A binder for this site on the RNase III domain of ribonuclease 3 from Nitratiruptor sp. faced a mixed chemical problem. The helices there displayed aliphatic and aromatic side chains alongside several lysines and a glutamate, so nonpolar surface had to be covered without stranding charges away from water.

Target sequence: LEEFEKKLGYSFEDKKLLKEALTHKSYKSPVNNERLEFLGDAVLDLVVGEYLFKKFPKANEGELSKLRASLVNEEGFAKLAQKLDIGKYIFISQAEENNQGRTKPSLLSNAFEAVMGAIYLEKG

The starting design, a 64-residue minibinder: QPLSREERARRWLRERARTPTDLILAIMILAFLQGSGDEDDEEFFSPEQYDIYEDMYEVFVLDQ

In silico complex, binder last:
Amino acid sequence: LEEFEKKLGYSFEDKKLLKEALTHKSYKSPVNNERLEFLGDAVLDLVVGEYLFKKFPKANEGELSKLRASLVNEEGFAKLAQKLDIGKYIFISQAEENNQGRTKPSLLSNAFEAVMGAIYLEKG
Amino acid sequence: QPLSREERARRWLRERARTPTDLILAIMILAFLQGSGDEDDEEFFSPEQYDIYEDMYEVFVLDQ
């Protein structure tokens, strides 16, 4: 996981938190990334929304919503996850492995959101 | 020799991103900038995605 932290640009003090963020629900583990994903989704919505609000002070709510939606969505986060090669580091079941889980946009996006949630939780 | 865009973003993340929200924004910018050689980011990202991430880079990383 040190290799992933270098790509990410952030080194976790609590490595178990990073491992949790990378653990898909298919993996046999007492914890998985669903709660962190929930937090990360809210965090990313805020971060992008705040940027757009400040950058475009004359844009109305509808315009801001459309711009935010172009980034804050499954496809968009899956693209960032691909840039980070996150699929290499996720923990999934053998059944999910056989079903190409490491390349699925949903698994990639969820892991990215969970990692952002984990960072926010550690630094918050 | 000037720093690459990725090297500038890593420096900004290390030295300037203090709040959790700034840190997350910096990580998003750094992820956007990463690639394996000749990849054309304008084709990988939608035009709207590309424009917004480029602006983030300019505002937070270059204008420091």

All structures and outcomes were computed, so statements about binding describe the quality of a modelled interface that no experiment has checked. Each round applied several substitutions to the best design so far, called the reference.

Round 1 introduced L23K, I24M, I52Q and F60D, and the variant ranked far lower than the starting design. Binder Leu23 had rested against target Tyr10, Ile119 and Lys123, while binder Ile24, Ile52 and Phe60 covered target Val47, Leu71 and Tyr51, respectively. The variant could not be placed reliably, perhaps because polar groups now occupied nonpolar contact positions.

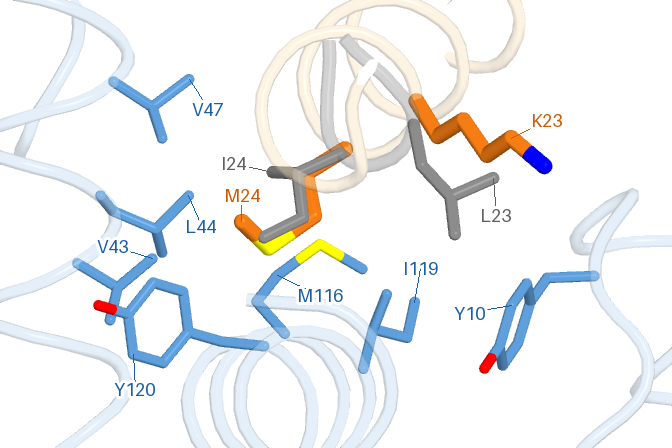
I24M and L23K near target Tyr10, Val47 and Ile119, with old side chains gray, new ones orange and target residues blue. Dashes in these pictures mark polar contacts in a single prediction; the text goes by what most predictions agree on, which may be fewer bonds.

With L30D, Q34E, F44D and Q49D in round 2, computed binding went down sharply. Binder Phe44 had lain along target Lys79, Gln82 and Lys83, and binder Gln49 had hydrogen-bonded to target Ser70, Glu75 and Lys79. Despite the nearby lysines, the added carboxylates yielded no dependable model of the complex.

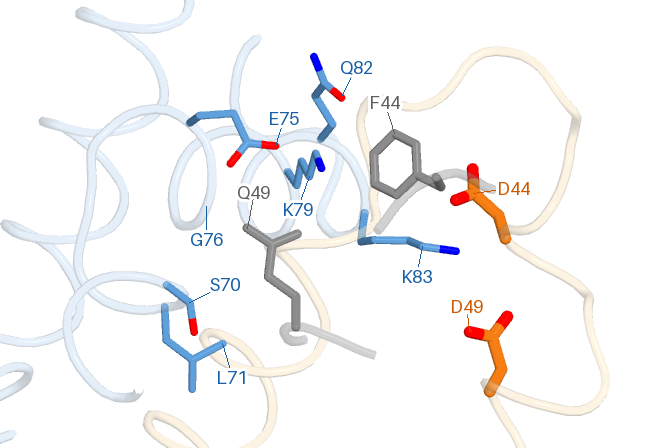
F44D and Q49D, laid onto the reference pose, beside target Glu75, Lys79 and Lys83.

Round 3 combined F45Q, E48V, Y53M and F60I, which were predicted to be damaging. Binder Gln45 lost the contacts that the phenyl ring had made with target Lys79, Leu80 and Lys83, and binder Met53 kept target Leu71 but no longer reached Leu80. The other two positions retained their partners, so reduced cover around target Leu80 was a plausible cause.

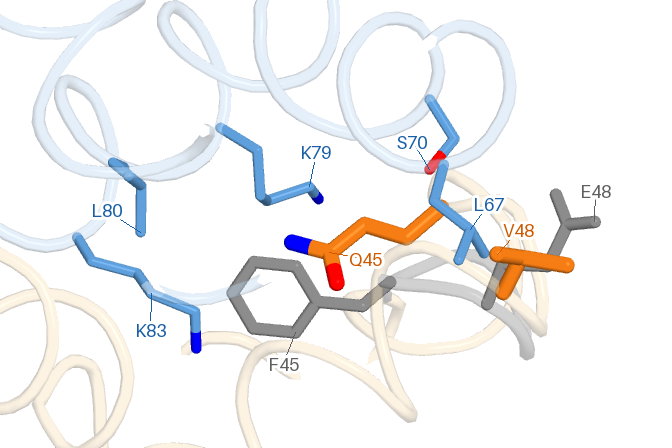
F45Q and E48V with target Ser70, Lys79, Leu80 and Lys83.

The round 4 variant, carrying I24Y, F44W, Y53V and D55M, was predicted to bind much more weakly. It enlarged binder Ile24 beside target Val47, shrank binder Tyr53 over target Leu71 and Leu80, and removed the charge paired with target Lys55. Its placement was too uncertain to show which change mattered.

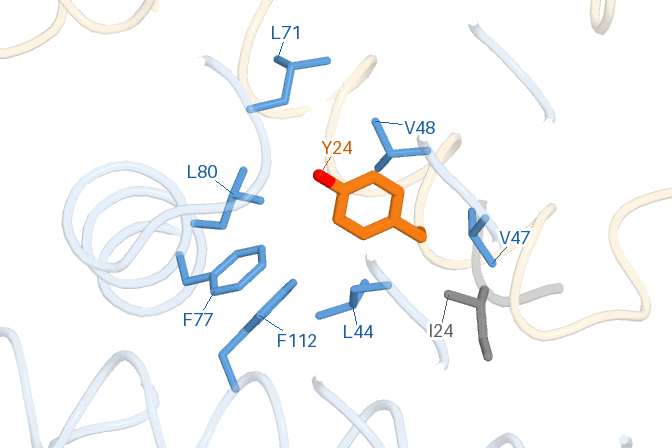
I24Y with target Leu44, Val47 and Val48.

In round 5, I24L, M28V, S46E and Q49F sent computed binding steeply down. Binder Met28 had reached target Leu44, Val48 and Leu80, which a short valine might fail to do, and phenylalanine could not supply the side-chain hydrogen bonds of binder Gln49. Neither idea could be checked, since no trustworthy complex emerged.

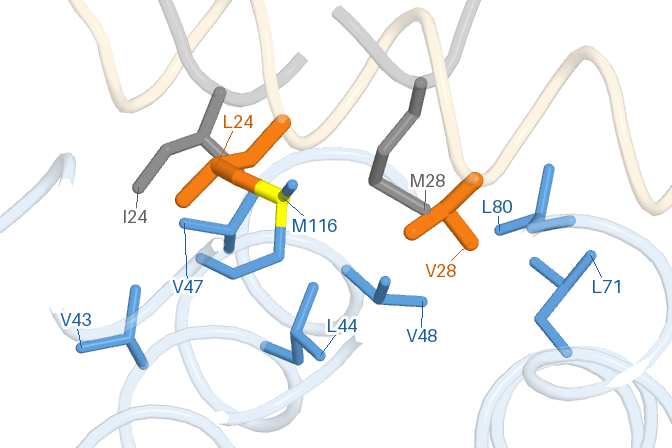
I24L and M28V among target Leu44, Val47, Val48 and Leu80.

Round 6 tested I24F, L25R, D41W and F60L, and the design ranked far lower. Binder Phe24 touched more of the target than isoleucine had, adding Val43, Met116 and Ile119. However, binder Arg25 only grazed target Val47, binder Trp41 gave up the salt bridge to target Lys83, and binder Leu60 left target Tyr51. Those losses may have outweighed any benefit from the ring.

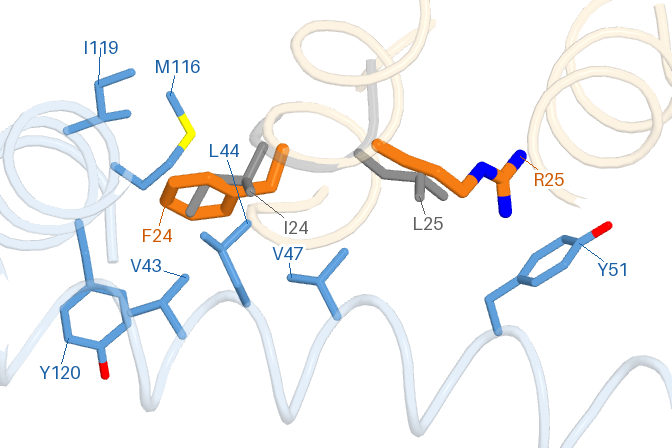
I24F and L25R with target Val43, Val47, Tyr51 and Met116.

Round 7 brought Q49R, D55A, E58R and V59D, and the variant was predicted to bind more tightly. Binder Arg49 kept glutamine's hydrogen bond to the backbone of target Ser70, added one to Asn73 and formed a salt bridge with Glu75. Binder Ala55 could no longer pair with target Lys55, but binder Asp59, a helical turn along, took over that salt bridge and hydrogen-bonded to target Tyr51. Binder Arg58 made no lasting contact. Better charge pairing probably contributed, and all four substitutions were carried into the new reference.

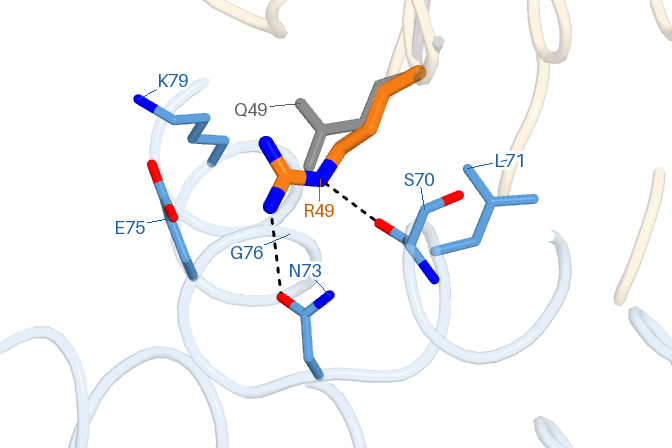
Q49R with target Ser70, Leu71, Asn73 and Glu75.

Against that reference, P20S, I24L, F44D and A55I ranked lower in round 8. Binder Ser20 lost target Gly124, and binder Leu24 traded target Val43 and Val47 for Tyr120. Binder Asp44 held its backbone hydrogen bond to target Lys79 but lacked the ring's reach to Gln82 and Lys83. Binder Arg49 also lost its bond to target Asn73, so the cost may have been widely spread.

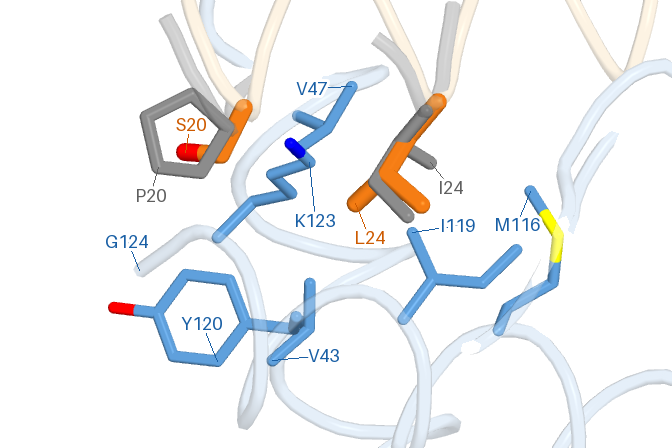
I24L and P20S beside target Val47, Tyr120, Lys123 and Gly124.

L23I, F44Q, F45D and M56L followed in round 9, and computed binding went down. Binder Ile23 kept target Lys123 but lost Tyr10 and Ile119, while binder Gln44 had no stable partner. Binder Asp45 formed a salt bridge with target Lys79 yet sat close to the like charge of Glu75, apparently a poor exchange for the ring's contact with Leu80 and Lys83.

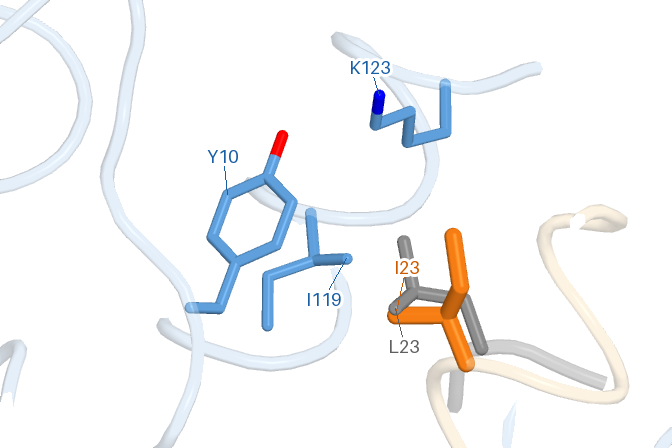
L23I with target Tyr10, Ile119 and Lys123.

In round 10, the set L23F, L25D, I27F and Y53W was predicted to be severely damaging. Binder Leu23 and Ile27 had both fitted against target Tyr10, and binder Leu25 against target Val47. Crowding by larger rings or a carboxylate beside valine could have been responsible, but the variant's position on the target was unresolved.

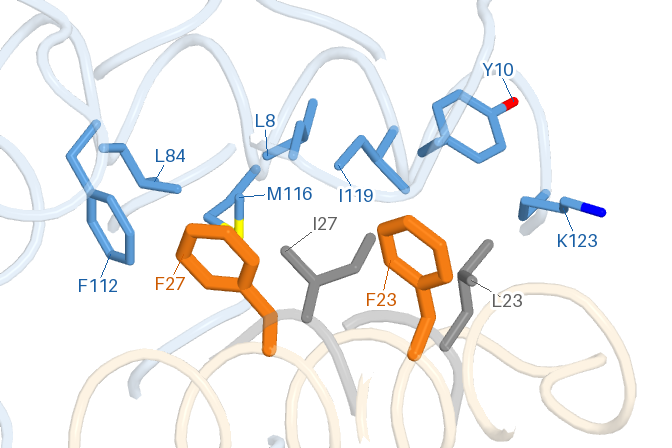
I27F and L23F near target Leu8, Tyr10, Met116 and Ile119.

Round 11 made R8A, R10Q, P20K and Q34I, giving a design predicted to bind more weakly. Hydrogen bonds from binder Arg10 and Gln34 to the backbone of target Lys6 and Lys7 disappeared, although binder Ile34 gained target Leu84. Binder Lys20 kept proline's partners but brought a positive charge near target Lys123. Either the lost bonds or that charge might explain the decline.

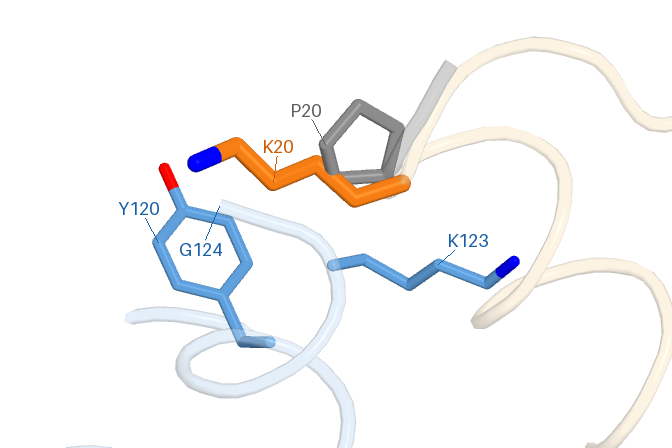
P20K with target Tyr120, Lys123 and Gly124.

After I24W, G35D, F44L and F45D in round 12, computed binding fell a long way. Binder Trp24 made broad contact and hydrogen-bonded to the backbone of target Met116, but binder Pro20 lost target Tyr120, Lys123 and Gly124, as though the indole had displaced it. Binder positions 44 and 45 also surrendered nearly all their contact around target Lys79 and Lys83.

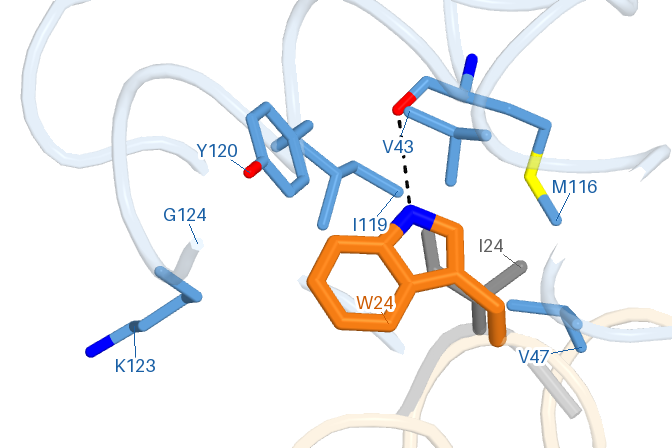
I24W among target Val43, Met116, Tyr120 and Lys123.

Round 13 applied P20Q, L30T, E48F and R49K, and the result ranked far lower. Binder Lys49 preserved the salt bridge to target Glu75 but lacked arginine's hydrogen bonds to Ser70 and Asn73, suggesting that the guanidinium group offered more than charge. Binder Phe48 and Thr30 found no consistent partner, and binder Ile24 lost target Val43 and Ile119, so the blame could not be assigned to lysine alone.

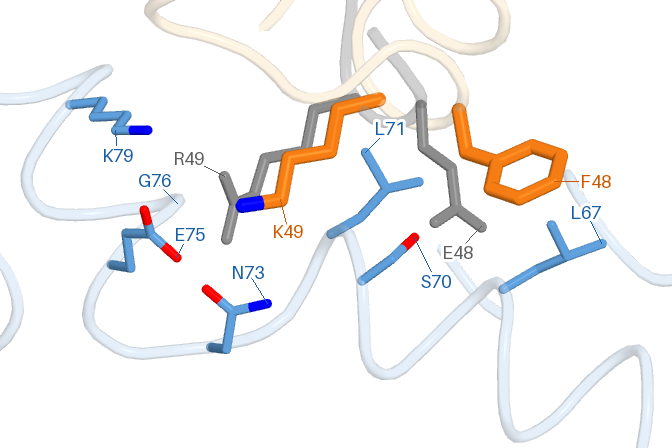
R49K and E48F with target Leu67, Ser70, Asn73 and Glu75.

In round 14, R8E, L13I, A26G and I52L were together predicted to be advantageous. Binder Leu52 retained target Leu71 and also reached Phe56, possibly because leucine branches farther from the backbone than isoleucine. Binder Glu8 and Gly26 had no regular target contact, and binder Ile13 only brushed target Gly9. Binder Ile24 regained target Tyr120 while losing Val43, Met116 and Ile119, so the contacts explained the gain only in part. This variant became the reference, with all four substitutions kept.

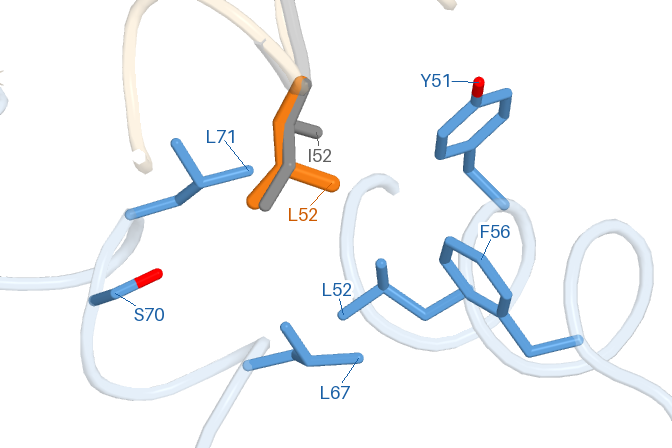
I52L with target Phe56, Leu67 and Leu71.

Round 15 tried L25V, F32W, E48L and Y53S, and computed binding dropped far below that of the updated reference. Binder Ser53 lost tyrosine's contacts with target Leu71 and Leu80, and binder Val25 scarcely reached target Val47. Contacts from binder Trp32 to target Leu80 and from binder Leu48 to target Leu67 seemingly could not compensate.

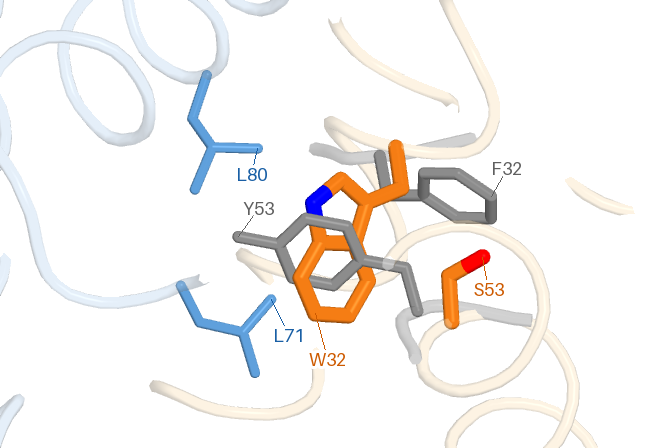
F32W and Y53S beside target Leu71 and Leu80.

With I24M, F45P, Y53F and A55Q, the round 16 design was predicted to bind far more weakly. Binder Phe53 preserved tyrosine's partners, while binder Met24 shifted from target Val47 toward Val43 and Met116. Binder Pro45 lost target Leu80 and Lys83, and the backbone hydrogen bond from binder Phe44 to target Lys79 vanished, hinting that proline had distorted the binder's third helix.

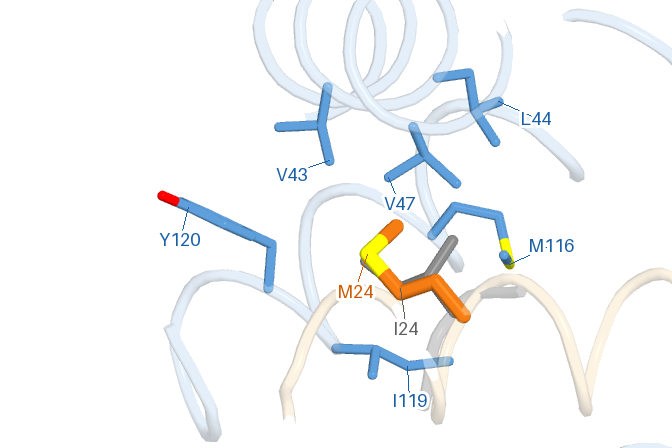
I24M with target Val43, Val47, Met116 and Tyr120.

Round 17 combined R10Y, I24H, F45Y and D59T, a set predicted to be strongly damaging. Binder His24 hydrogen-bonded to the backbone of target Met116 but put a polar ring among nonpolar side chains, probably at a cost in desolvation. Binder Tyr45 kept only target Lys83, and binder Tyr10 lost the bond to target Lys6. Binder Thr59 offered target Lys55 a hydrogen bond in place of a salt bridge.

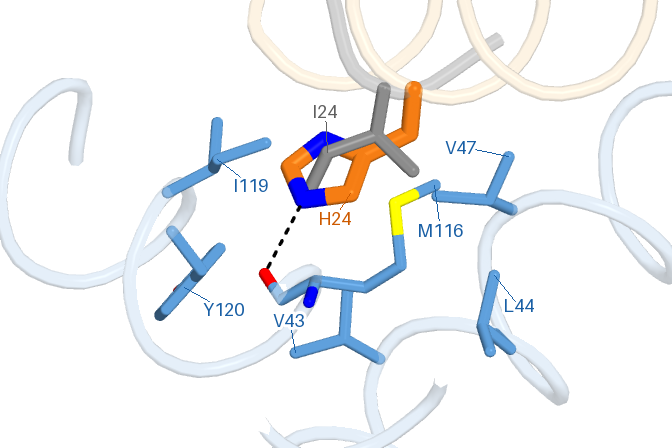
I24H among target Val43, Val47, Met116 and Ile119.

E8A, T21S, Q34I and A55L ranked lower in round 18. Binder Ser21 made only faint contact with target Val47, which binder Ile24 also left, and binder Ile34 again lacked the hydrogen bond to target Lys7. Binder Leu55 added little, while binder Leu52 lost target Phe56. Several modest losses may have accumulated.

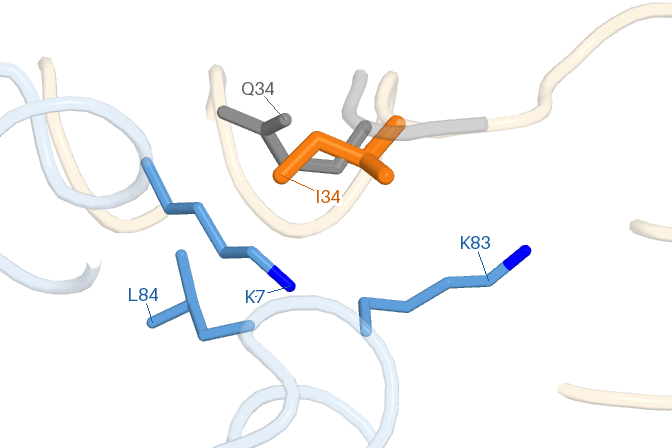
Q34I with target Lys7, Lys83 and Leu84.

The best design overall came from round 14 and ranked far higher than the start, with a confidently predicted interface. It carried R8E, L13I, A26G, Q49R, I52L, D55A, E58R and V59D.

Final sequence: QPLSREEEARRWIRERARTPTDLILGIMILAFLQGSGDEDDEEFFSPERYDLYEAMYRDFVLDQ

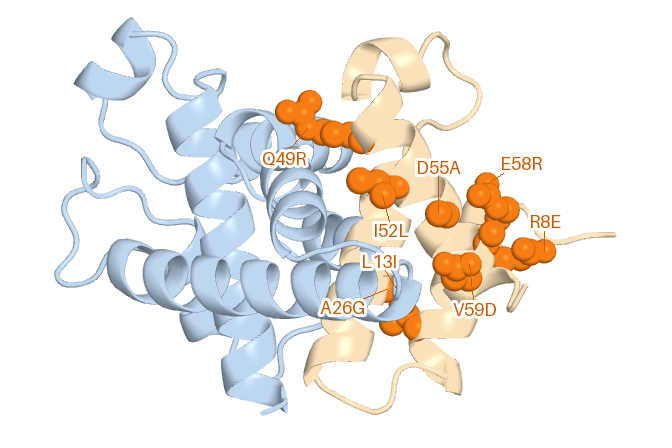
The whole final complex, with the target pale blue, the binder pale orange and side chains that differ from the start as orange spheres.

Because substitutions always came in groups, the preferences of single positions remained inferences. The predictions favored a mostly aliphatic face on the binder's second helix, where Pro20, Leu23, Ile24, Leu25, Ile27 and Met28 covered the target surface around Tyr10, Val47, Met116 and Tyr120. They also favored keeping binder Phe44 and Phe45 against target Lys79 and Lys83, whose long side chains offer nonpolar surface as well as charge. On the fourth helix, the preferred design placed binder Leu52 against target Phe56 and Leu71, binder Tyr53 across target Leu71 and Leu80, and binder Met56 and Phe60 on target Tyr51.

Around that core, the predictions favored specific polar partners: binder Arg49 for target Ser70, Asn73 and Glu75, binder Asp59 and Asp41 for target Lys55 and Lys83, and binder Arg10 and Gln34 for the target backbone at Lys6 and Lys7. They disfavored variants that put charges on the nonpolar face or replaced binder Phe44, Phe45 or Tyr53. Every variant that replaced binder Ile24 also ranked lower, even when a larger ring there touched more of the target.